Editing an antibody Fv against a GNAT family acetyltransferase

The target was an N-acetylglutamate synthase-like GNAT family acetyltransferase from Oikeobacillus pervagus. The site combined several loops and a strand with an adjoining helical surface.

Target sequence: MLKTIRKASEKDVDRIMKFLQEAKVSTADVDSQLHPFLLLESDNGEVLATLGIHMQEGKGLLRSLVISPCVEQYEVVALFREAFKFAVEERLEKIYLYTKLNSAVDFFHLLGFQKVDVDDSPSFVKSYKQFSEAILMEKSFSV

Starting antibody: VH: QVQLVQSGAEVKKPGASVKVSCKASGYTFTSYKISWVRQAPGQGLEWMGVISPYASTQYAQKLQGRVTMTTDTSTSTAYMELRSLRSDDTAVYYCARSTVWGMDVWGQGTTVTVSS VL: DIQMTQSPSSLSASVGDRVTITCRASEDIDFFLSWYQQKPGKAPKLLIYAAIILHTGVPSRFSGSGSGTDFTLTISSLQPEDFATYYCQQRLLGHTFGQGTKLEIK

Folding the sequences together gives this model.
């Protein structure tokens, strides 16, 4: 059976909210703003992963990453590569993410992110920092 | 407390079939894939295939047509059936929970002996 | 199927030695490779995933490197409990294993 990666639409809101709630992740990004989401779906339409993309002033912040444990590693990579394609199509100069785990840092390095100082990041990115120990990572795109 | 418990050892004749069970506990069975791996005596690990929570399967090319993997979500049990057994199917058969990170929890193994 | 070839098939080493085991894929598998340890009579145990990332609880003397087709598992200072058989596994198309590398005490 073939899994798909696609942009969410208005019809997906309830399904995304349910998936985030079951993972105990904030649904505020889904309710209050029409931010782009990417979905990984099974062939019977079940949500297997989500990735939200907040855009401001030519920069992006990746948020609300939730991955079902049954997802394959190459599917996680495919989800991020679709996010990079989307970022290039939207002419984003850079994208950011926060992470708390050192093993996740190593994984994001494999995807082309690098650690950066929060103080050097855009103010909207700073405003999303929720934990003092969070590590900010950045990926740049060539123009 | 995540645990996979497999059915007991089997002795079979060539041409028969074997069905090995793998009962899961301590986690949400429908959230993970189950992989099957076998190991002939003195040999390395051989990946046999994987079944998703949605009954989607992928089998090793060598075994295509002889193997069937199924699940019963009501009992949290995975099954592997191997048909048209040959003497070189003699092995220990493992089930393992597959995640995005790899095969992190393994069953104890089931010895299947195929002899005339 | 993607073929995985390990080298060497076996080796002998002493406690404290640095050991390197290699794994080669028949085609590009990016970083979709895991390493496992298996002791006699036991099920395998996951050591490394994504070619370089240590699984939870794995000692830091283990490390992985490589991408594409050539991969390496390194044990920086062997301990008595490290004598085992080691397997690589590609996780791109199917999940085929290498033939294994048996690490024995010298």
């Amino acid at each position: 059976m073939l899994k798909t990666i696609r942009k969410a639409s208005e019809k997906d809101v309830d399904r995304i909210m349910k998936f985030l709630q079951e993972a105990k992740v904030s649904t505020a990004d889904v309710d209050s703003q029409l931010h782009p989401f990417l979905l990984l779906e099974s062939d019977n339409g079940e949500v297997l992963a989500t990735l939200g993309i907040h855009m401001q002033e030519g920069k992006g912040l990746l948020r609300s990453l939730v991955i079902s444990p049954c997802v394959e590693q190459y599917e996680v990579v495919a989800l991020f590569r679709e996010a990079f394609k989307f970022a290039v199509e939207e002419r984003l100069e850079k994208i950011y993410l926060y992470t708390k785990l050192n093993s996740a840092v190593d994984f994001f390095h494999l995807l082309g992110f690098q650690k950066v100082d929060v103080d050097d990041s855009p103010s909207f990115v700073k405003s999303y920092k929720q934990f003092s120990e969070a590590i900010l990572m950045e990926k740049s795109f060539s123009v | 407390q995540v645990q996979l418990v497999q059915s007991g050892a089997e002795v079979k004749k060539p041409g028969a079939s074997v069905k090995v069970s793998c009962k899961a506990s301590g986690y949400t069975f429908t959230s993970y894939k189950i992989s099957w791996v076998r190991q002939a005596p003195g040999q390395g690990l051989e990946w046999m295939g994987v079944i998703s929570p949605y009954a989607s399967t992928q089998y090793a090319q060598k075994l295509q047509g002889r193997v069937t993997m199924t699940t019963d979500t009501s009992t949290s049990t995975a099954y592997m059936e191997l048909r048209s057994l040959r003497s070189d199917d003699t092995a220990v058969y493992y089930c393992a929970r597959s995640t995005v990170w790899g095969m992190d929890v393994w069953g104890q193994g089931t010895t299947v002996t195929v002899s005339s | 199927d993607i073929q995985m070839t390990q080298s060497p098939s076996s080796l002998s080493a002493s406690v404290g030695d640095r050991v390197t085991i290699t794994c080669r894929a028949s085609e590009d598998i990016d970083f979709f490779l895991s390493w496992y340890q298996q002791k006699p009579g036991k099920a395998p145990k996951l050591l490394i995933y994504a070619a370089i990332i240590l699984h939870t609880g794995v000692p830091s003397r283990f490390s992985g490197s490589g991408s594409g087709t050539d991969f390496t598992l390194t044990i920086s200072s062997l301990q008595p409990e490290d004598f085992a058989t080691y397997y690589c596994q590609q996780r791109l198309l199917g999940h085929t294993f290498g033939q294994g590398t048996k690490l024995e005490i010298k």

All structures and binding effects described here came from computation, not experiment. Residues are numbered sequentially along each chain. Antibody residues are marked heavy or light, and unmarked residues belong to the target. Each step edited the parent sequence, meaning the best design up to that point.

Step 1. Heavy Y54V with light F31M made predicted binding much weaker. The tyrosine had hydrogen-bonded to E46 and rested against L48, while the phenylalanine had covered V77 and L110. The variant could not be placed reliably on the target, and either lost ring may have been responsible.

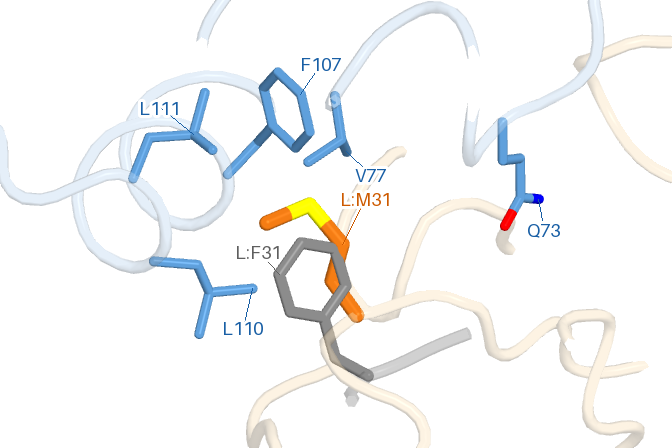
Light F31M is shown near target V77, F107 and L110, with the old side chain gray, the new one orange and target residues blue. The close-ups each come from a single predicted structure, whose polar contacts are dashed; the discussion ignores those that don't recur across predictions.

Step 2. Heavy S31K with light D30M also gave a far poorer predicted binder. The serine had touched P69 and shared a backbone hydrogen bond with C70, and the aspartate had formed a salt bridge with R81. No trustworthy pose emerged, so the starting antibody remained the parent sequence.

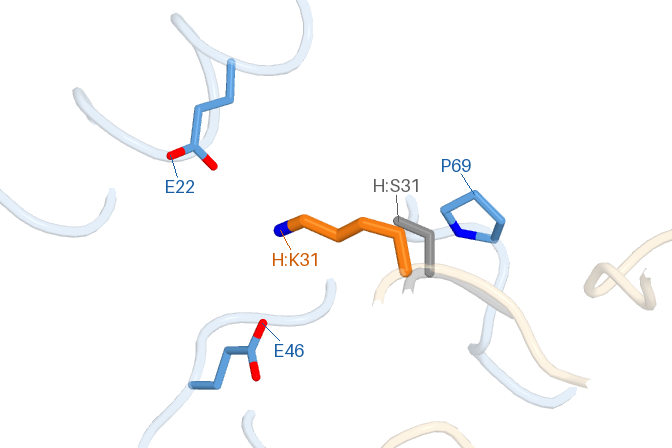
Heavy S31K is shown with target E22, E46 and P69.

Step 3. Heavy S31K alone was expected to help greatly, and it was carried forward. The lysine kept the P69 contact and reached E22 to form a salt bridge, while light F31 gained contact with F107. This implicated light D30M in the previous result, probably because methionine could not pair with the charge of R81.

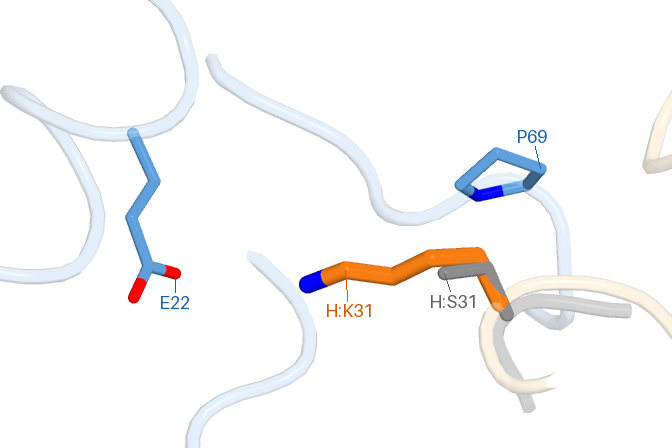
Heavy S31K appears beside target E22 and P69.

Step 4. Heavy A55S was predicted to be neutral and was not kept. Neither alanine nor serine made a lasting target contact from this spot in CDR-H2, so the added hydroxyl apparently had little to offer.

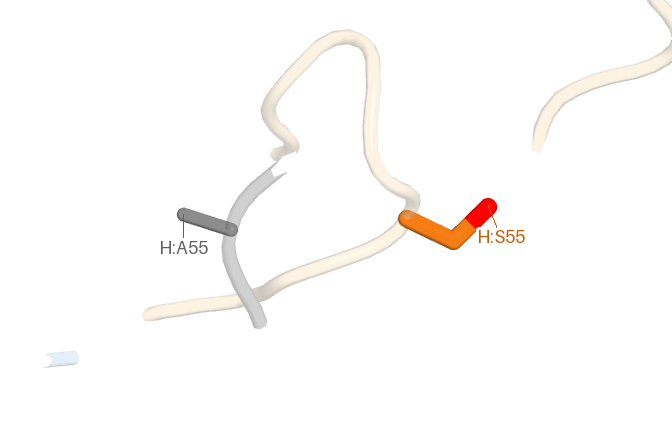
Heavy A55S is shown with the old binder laid onto the new pose and no target residue near enough to draw.

Step 5. With heavy S52V, the predicted effect was negative. Valine touched C70, where serine had made no steady contact, and heavy K33 lost its unfavorable proximity to K3. However, light F31 lost F107, suggesting that the added bulk disturbed the fit elsewhere.

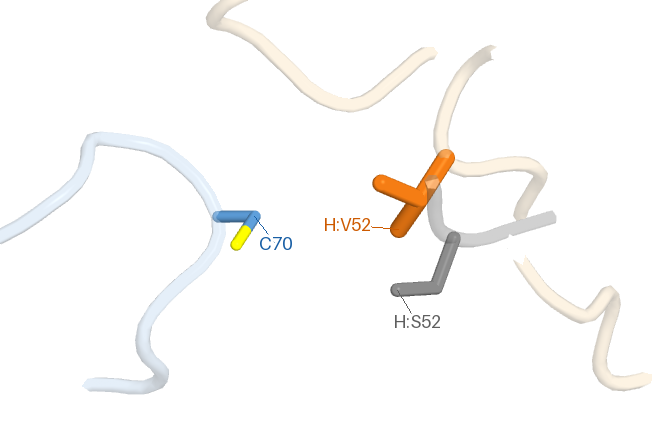
Heavy S52V is shown next to target C70.

Step 6. Heavy A55S/S56P gave a better predicted binder and became the parent sequence. Neither position had held a steady contact just before, but now the serine hydrogen-bonded to K3 and the proline lay against M1. Heavy K33 also bonded to the V71 backbone and no longer sat near K3, while heavy Y54 reached S42 and heavy V100 reached P69. Since heavy A55S alone had been neutral, proline may have stiffened the loop into a shape that let the hydroxyl find a partner.

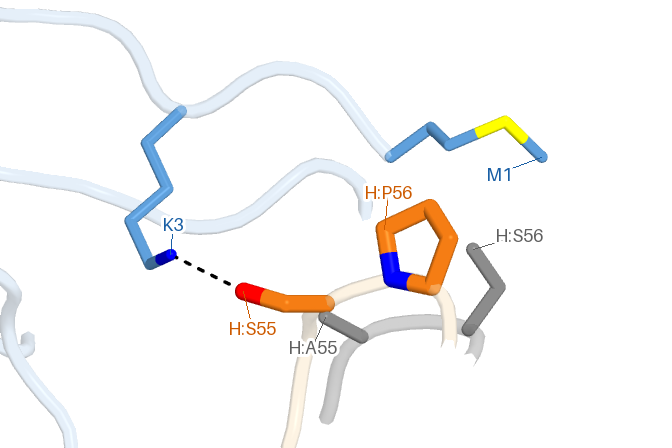
Heavy A55S/S56P is shown with target M1 and K3.

Step 7. Heavy S52V with light R91N was expected to hurt. The valine met P69 and C70, but heavy K31 and heavy Y32 lost their hold on that loop. The light edit merely traded faint contacts with E72 and Q73 for one with Y74. The result echoed that of the valine alone, leaving the asparagine's share unclear.

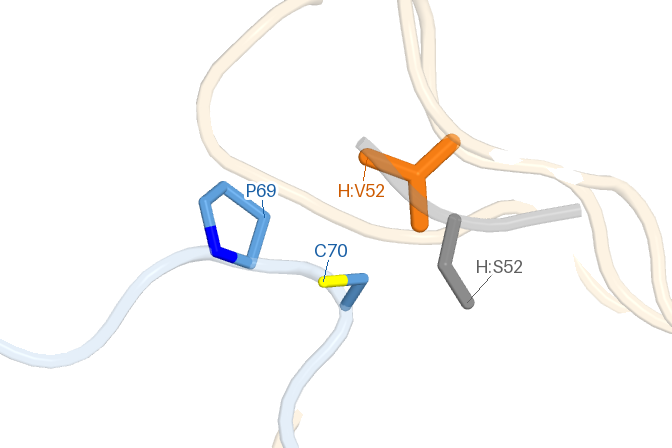
Heavy S52V appears near target P69 and C70, with the old binder laid onto the new pose.

Step 8. Heavy K33G/S98K was predicted to be beneficial, and both edits were kept. Glycine gave up the old lysine's contacts with C70, V71 and E72. The new lysine in CDR-H3, replacing a serine that had only grazed P69, took over the E72 salt bridge and hydrogen-bonded to the backbones of C70 and V71. Heavy V100 lost a backbone bond to Q73. The charge seemed better placed, perhaps with glycine making room, although neither edit was tested alone.

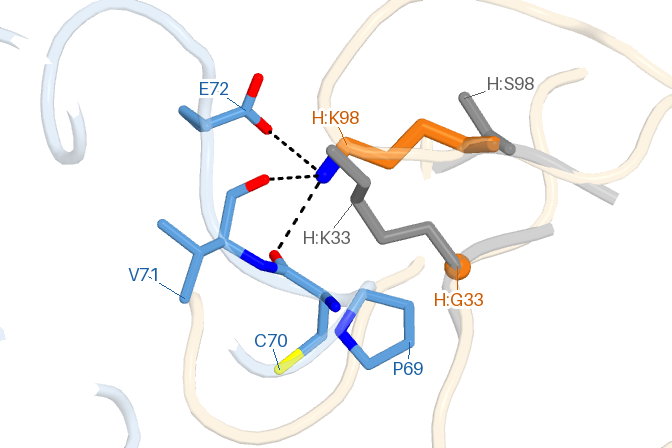
Heavy K33G/S98K is shown with target P69, C70, V71 and E72.

Step 9. Heavy Y32M/P56Y was predicted to be strongly deleterious. The new tyrosine touched M1, E46 and C70 and hydrogen-bonded to E46, but methionine scarcely reached P69, where the old ring had rested. Heavy K31 also lost P69 and its backbone bond with C70. Loosening CDR-H1 probably outweighed the added contacts.

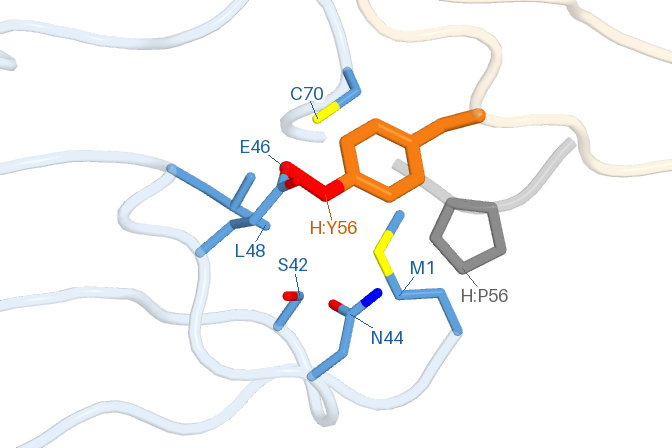
Heavy P56Y appears among target M1, E46 and C70, with the old binder laid onto the new pose.

Step 10. Heavy S52V, on the updated parent sequence, again made predicted binding weaker. Valine pressed against C70, which serine had only brushed, and heavy Y54 lost S42. A branched side chain here seemed to gain its contact at the expense of others.

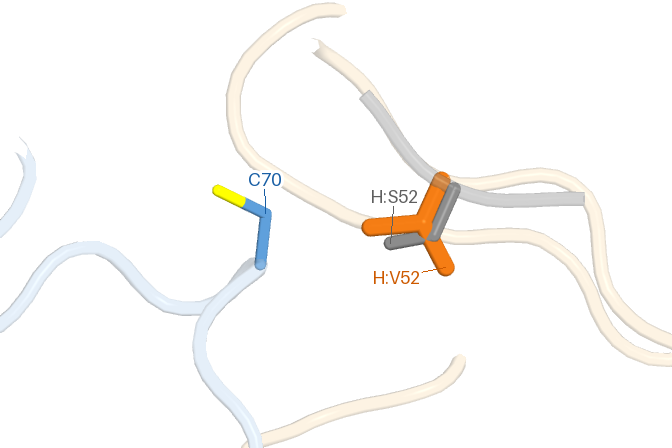
Heavy S52V is drawn beside target C70.

Step 11. Heavy T99S with light I53V left predicted binding about the same, and neither was retained. The serine, like the threonine, stayed at the fringe of P69, and the valine preserved the isoleucine's contacts with S103, D106 and F107. Backbone bonds to Q73 appeared and light A50 replaced light F31 against F107, without evident net benefit.

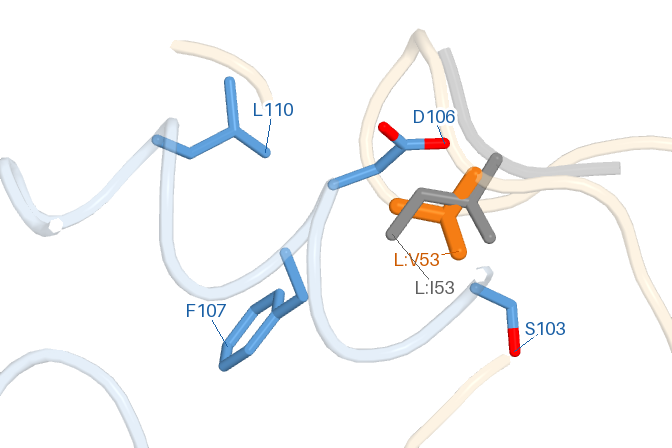
Light I53V is shown with target S103, D106, F107 and L110.

Step 12. Heavy K98R with light L92V produced a poorer predicted binder. Arginine kept the E72 salt bridge and the bond to the C70 backbone but lost the one to V71. Both leucine and valine only skimmed Y74, so the likelier cause was a poorer fit of the broad guanidinium group in the target loop.

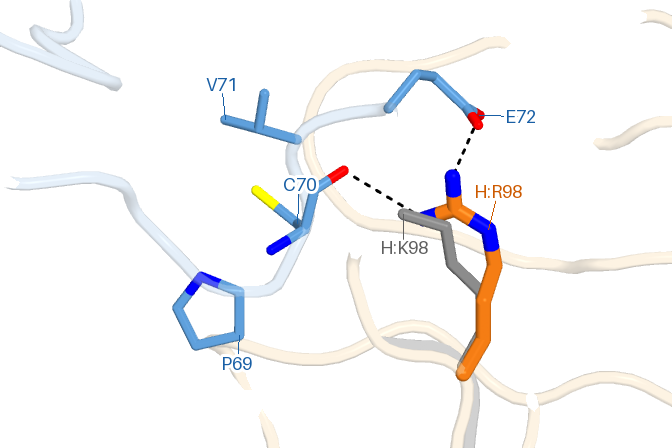
Heavy K98R is shown against target P69, C70, V71 and E72.

Step 13. The predicted effect of heavy V100I was neutral, so valine stayed. Isoleucine retained contact with P69 and Q73 and reached I67 and V76, but gave up V71 and the backbone hydrogen bond with P69. The gains and losses appeared to cancel.

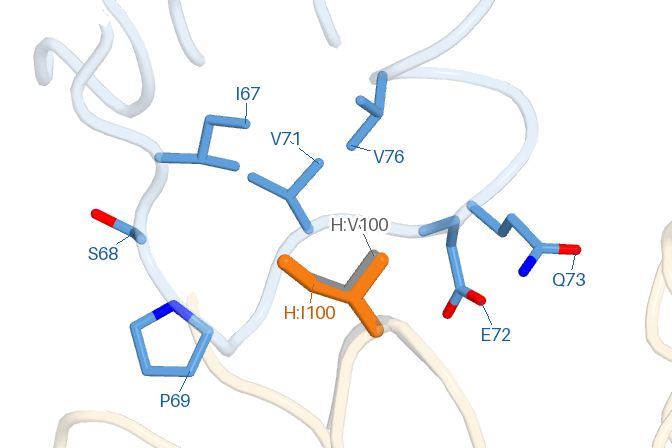
Heavy V100I appears among target I67, P69, V71, Q73 and V76.

Step 14. Heavy P56V/Q58T was expected to hurt badly. Valine still touched M1, and neither residue at heavy position 58 engaged the target steadily. Yet heavy S55 lost its bond to K3, heavy Y54 lost S42, and heavy K31 lost its backbone bond with C70. This fitted a role for proline in shaping the loop, though the threonine may have contributed.

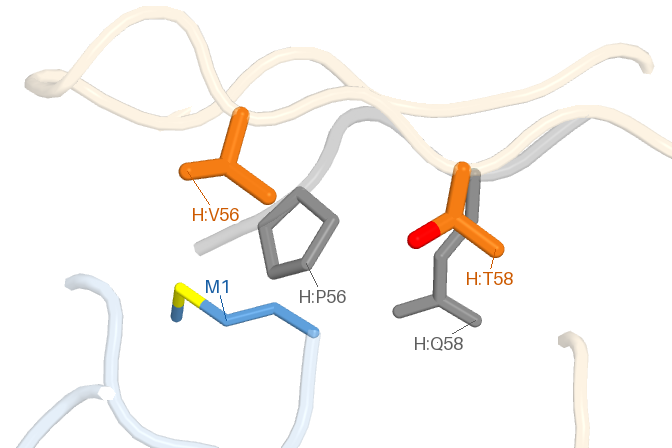
Heavy P56V/Q58T is shown near target M1, with the old binder laid onto the new pose.

Step 15. Predicted binding was weaker with heavy S52A/K98R. Alanine lost the serine's marginal touch on C70, and arginine kept the E72 salt bridge but neither of lysine's bonds to the target backbone. Arginine was never tested alone, but both variants carrying it suggested that charge was only part of lysine's contribution.

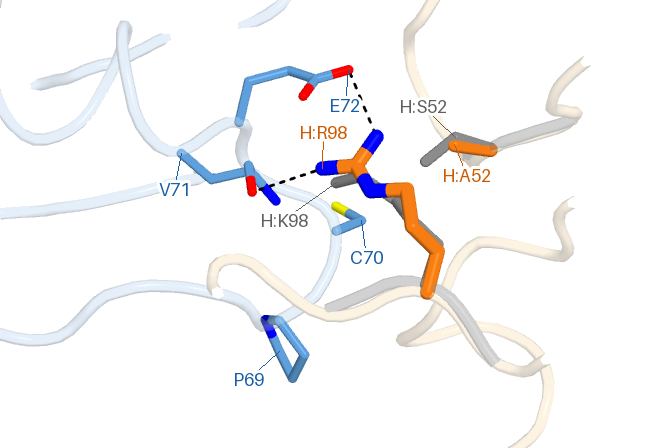
Heavy S52A/K98R is drawn with target P69, C70, V71 and E72.

Step 16. Light I52F had a negative predicted effect. The ring kept the L110 contact and added D106, while light F31 lost F107. An aromatic group beside an aspartate was plausibly a poor exchange for contact between two hydrophobic rings.

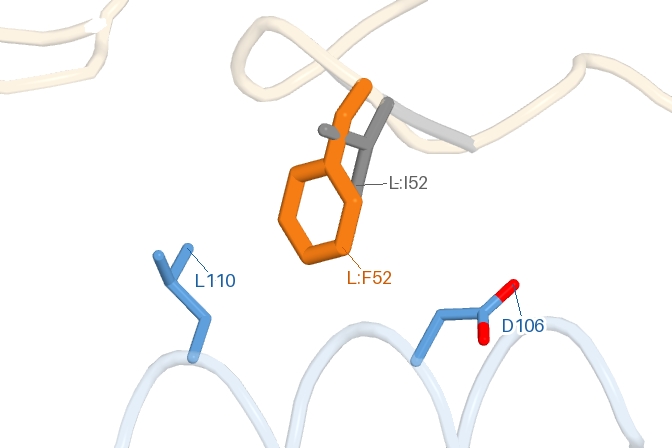
Light I52F is shown beside target D106 and L110.

Step 17. Heavy Y54K with light I52T was predicted to be deleterious. Lysine still lay along E46 and L48 and added a salt bridge with E46, but lost S42. Threonine hardly reached L110, which light I53 now touched. The new charge pair apparently could not offset the reduced packing, although the two edits were not separated.

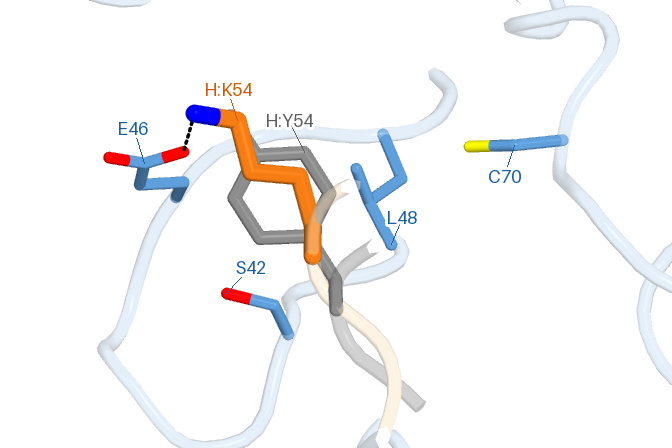
Heavy Y54K is shown with target S42, E46, L48 and C70.

The best design overall came from step 8 and was a far better predicted binder than the start, with a confidently modelled interface. It carried heavy S31K/K33G/A55S/S56P/S98K and an unchanged light chain.

Final antibody: VH: QVQLVQSGAEVKKPGASVKVSCKASGYTFTKYGISWVRQAPGQGLEWMGVISPYSPTQYAQKLQGRVTMTTDTSTSTAYMELRSLRSDDTAVYYCARKTVWGMDVWGQGTTVTVSS VL: DIQMTQSPSSLSASVGDRVTITCRASEDIDFFLSWYQQKPGKAPKLLIYAAIILHTGVPSRFSGSGSGTDFTLTISSLQPEDFATYYCQQRLLGHTFGQGTKLEIK

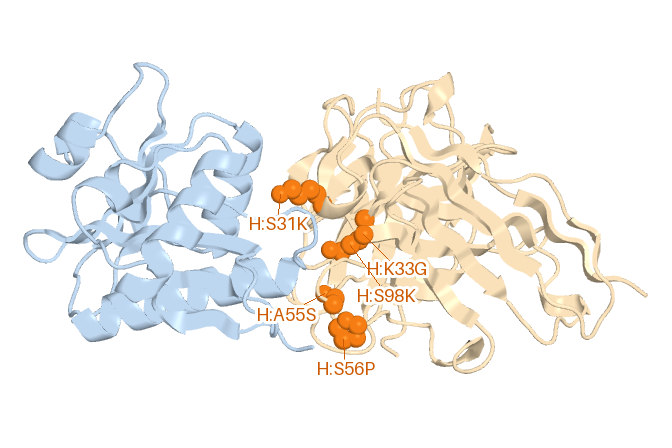
The whole final complex is shown with the target pale blue, the binder pale orange and the side chains that differ from the start as orange spheres.

The predictions favored a close grip on the target loop from P69 to E72. Lysine at heavy 98, introduced alongside glycine at heavy 33, satisfied both E72 and the loop backbone, while valine or isoleucine suited heavy 100. Heavy K31 and heavy Y32 held P69, although the E22 salt bridge was absent from the final model, leaving the reason for that lysine's benefit uncertain. Nearby, the favored arrangement was tyrosine at heavy 54 against E46 and L48, followed by serine and proline facing K3 and M1.

On the helices, the models favored keeping hydrophobic cover: the rings of light F31 and light F32 around V77, and moderately sized aliphatic side chains at light 52 and 53. They argued against valine at heavy 52, phenylalanine at light 52 and methionine in place of light D30. Less certainly, because the edits came in pairs, they also discouraged arginine at heavy 98 and the removal of heavy P56 or the interface aromatics.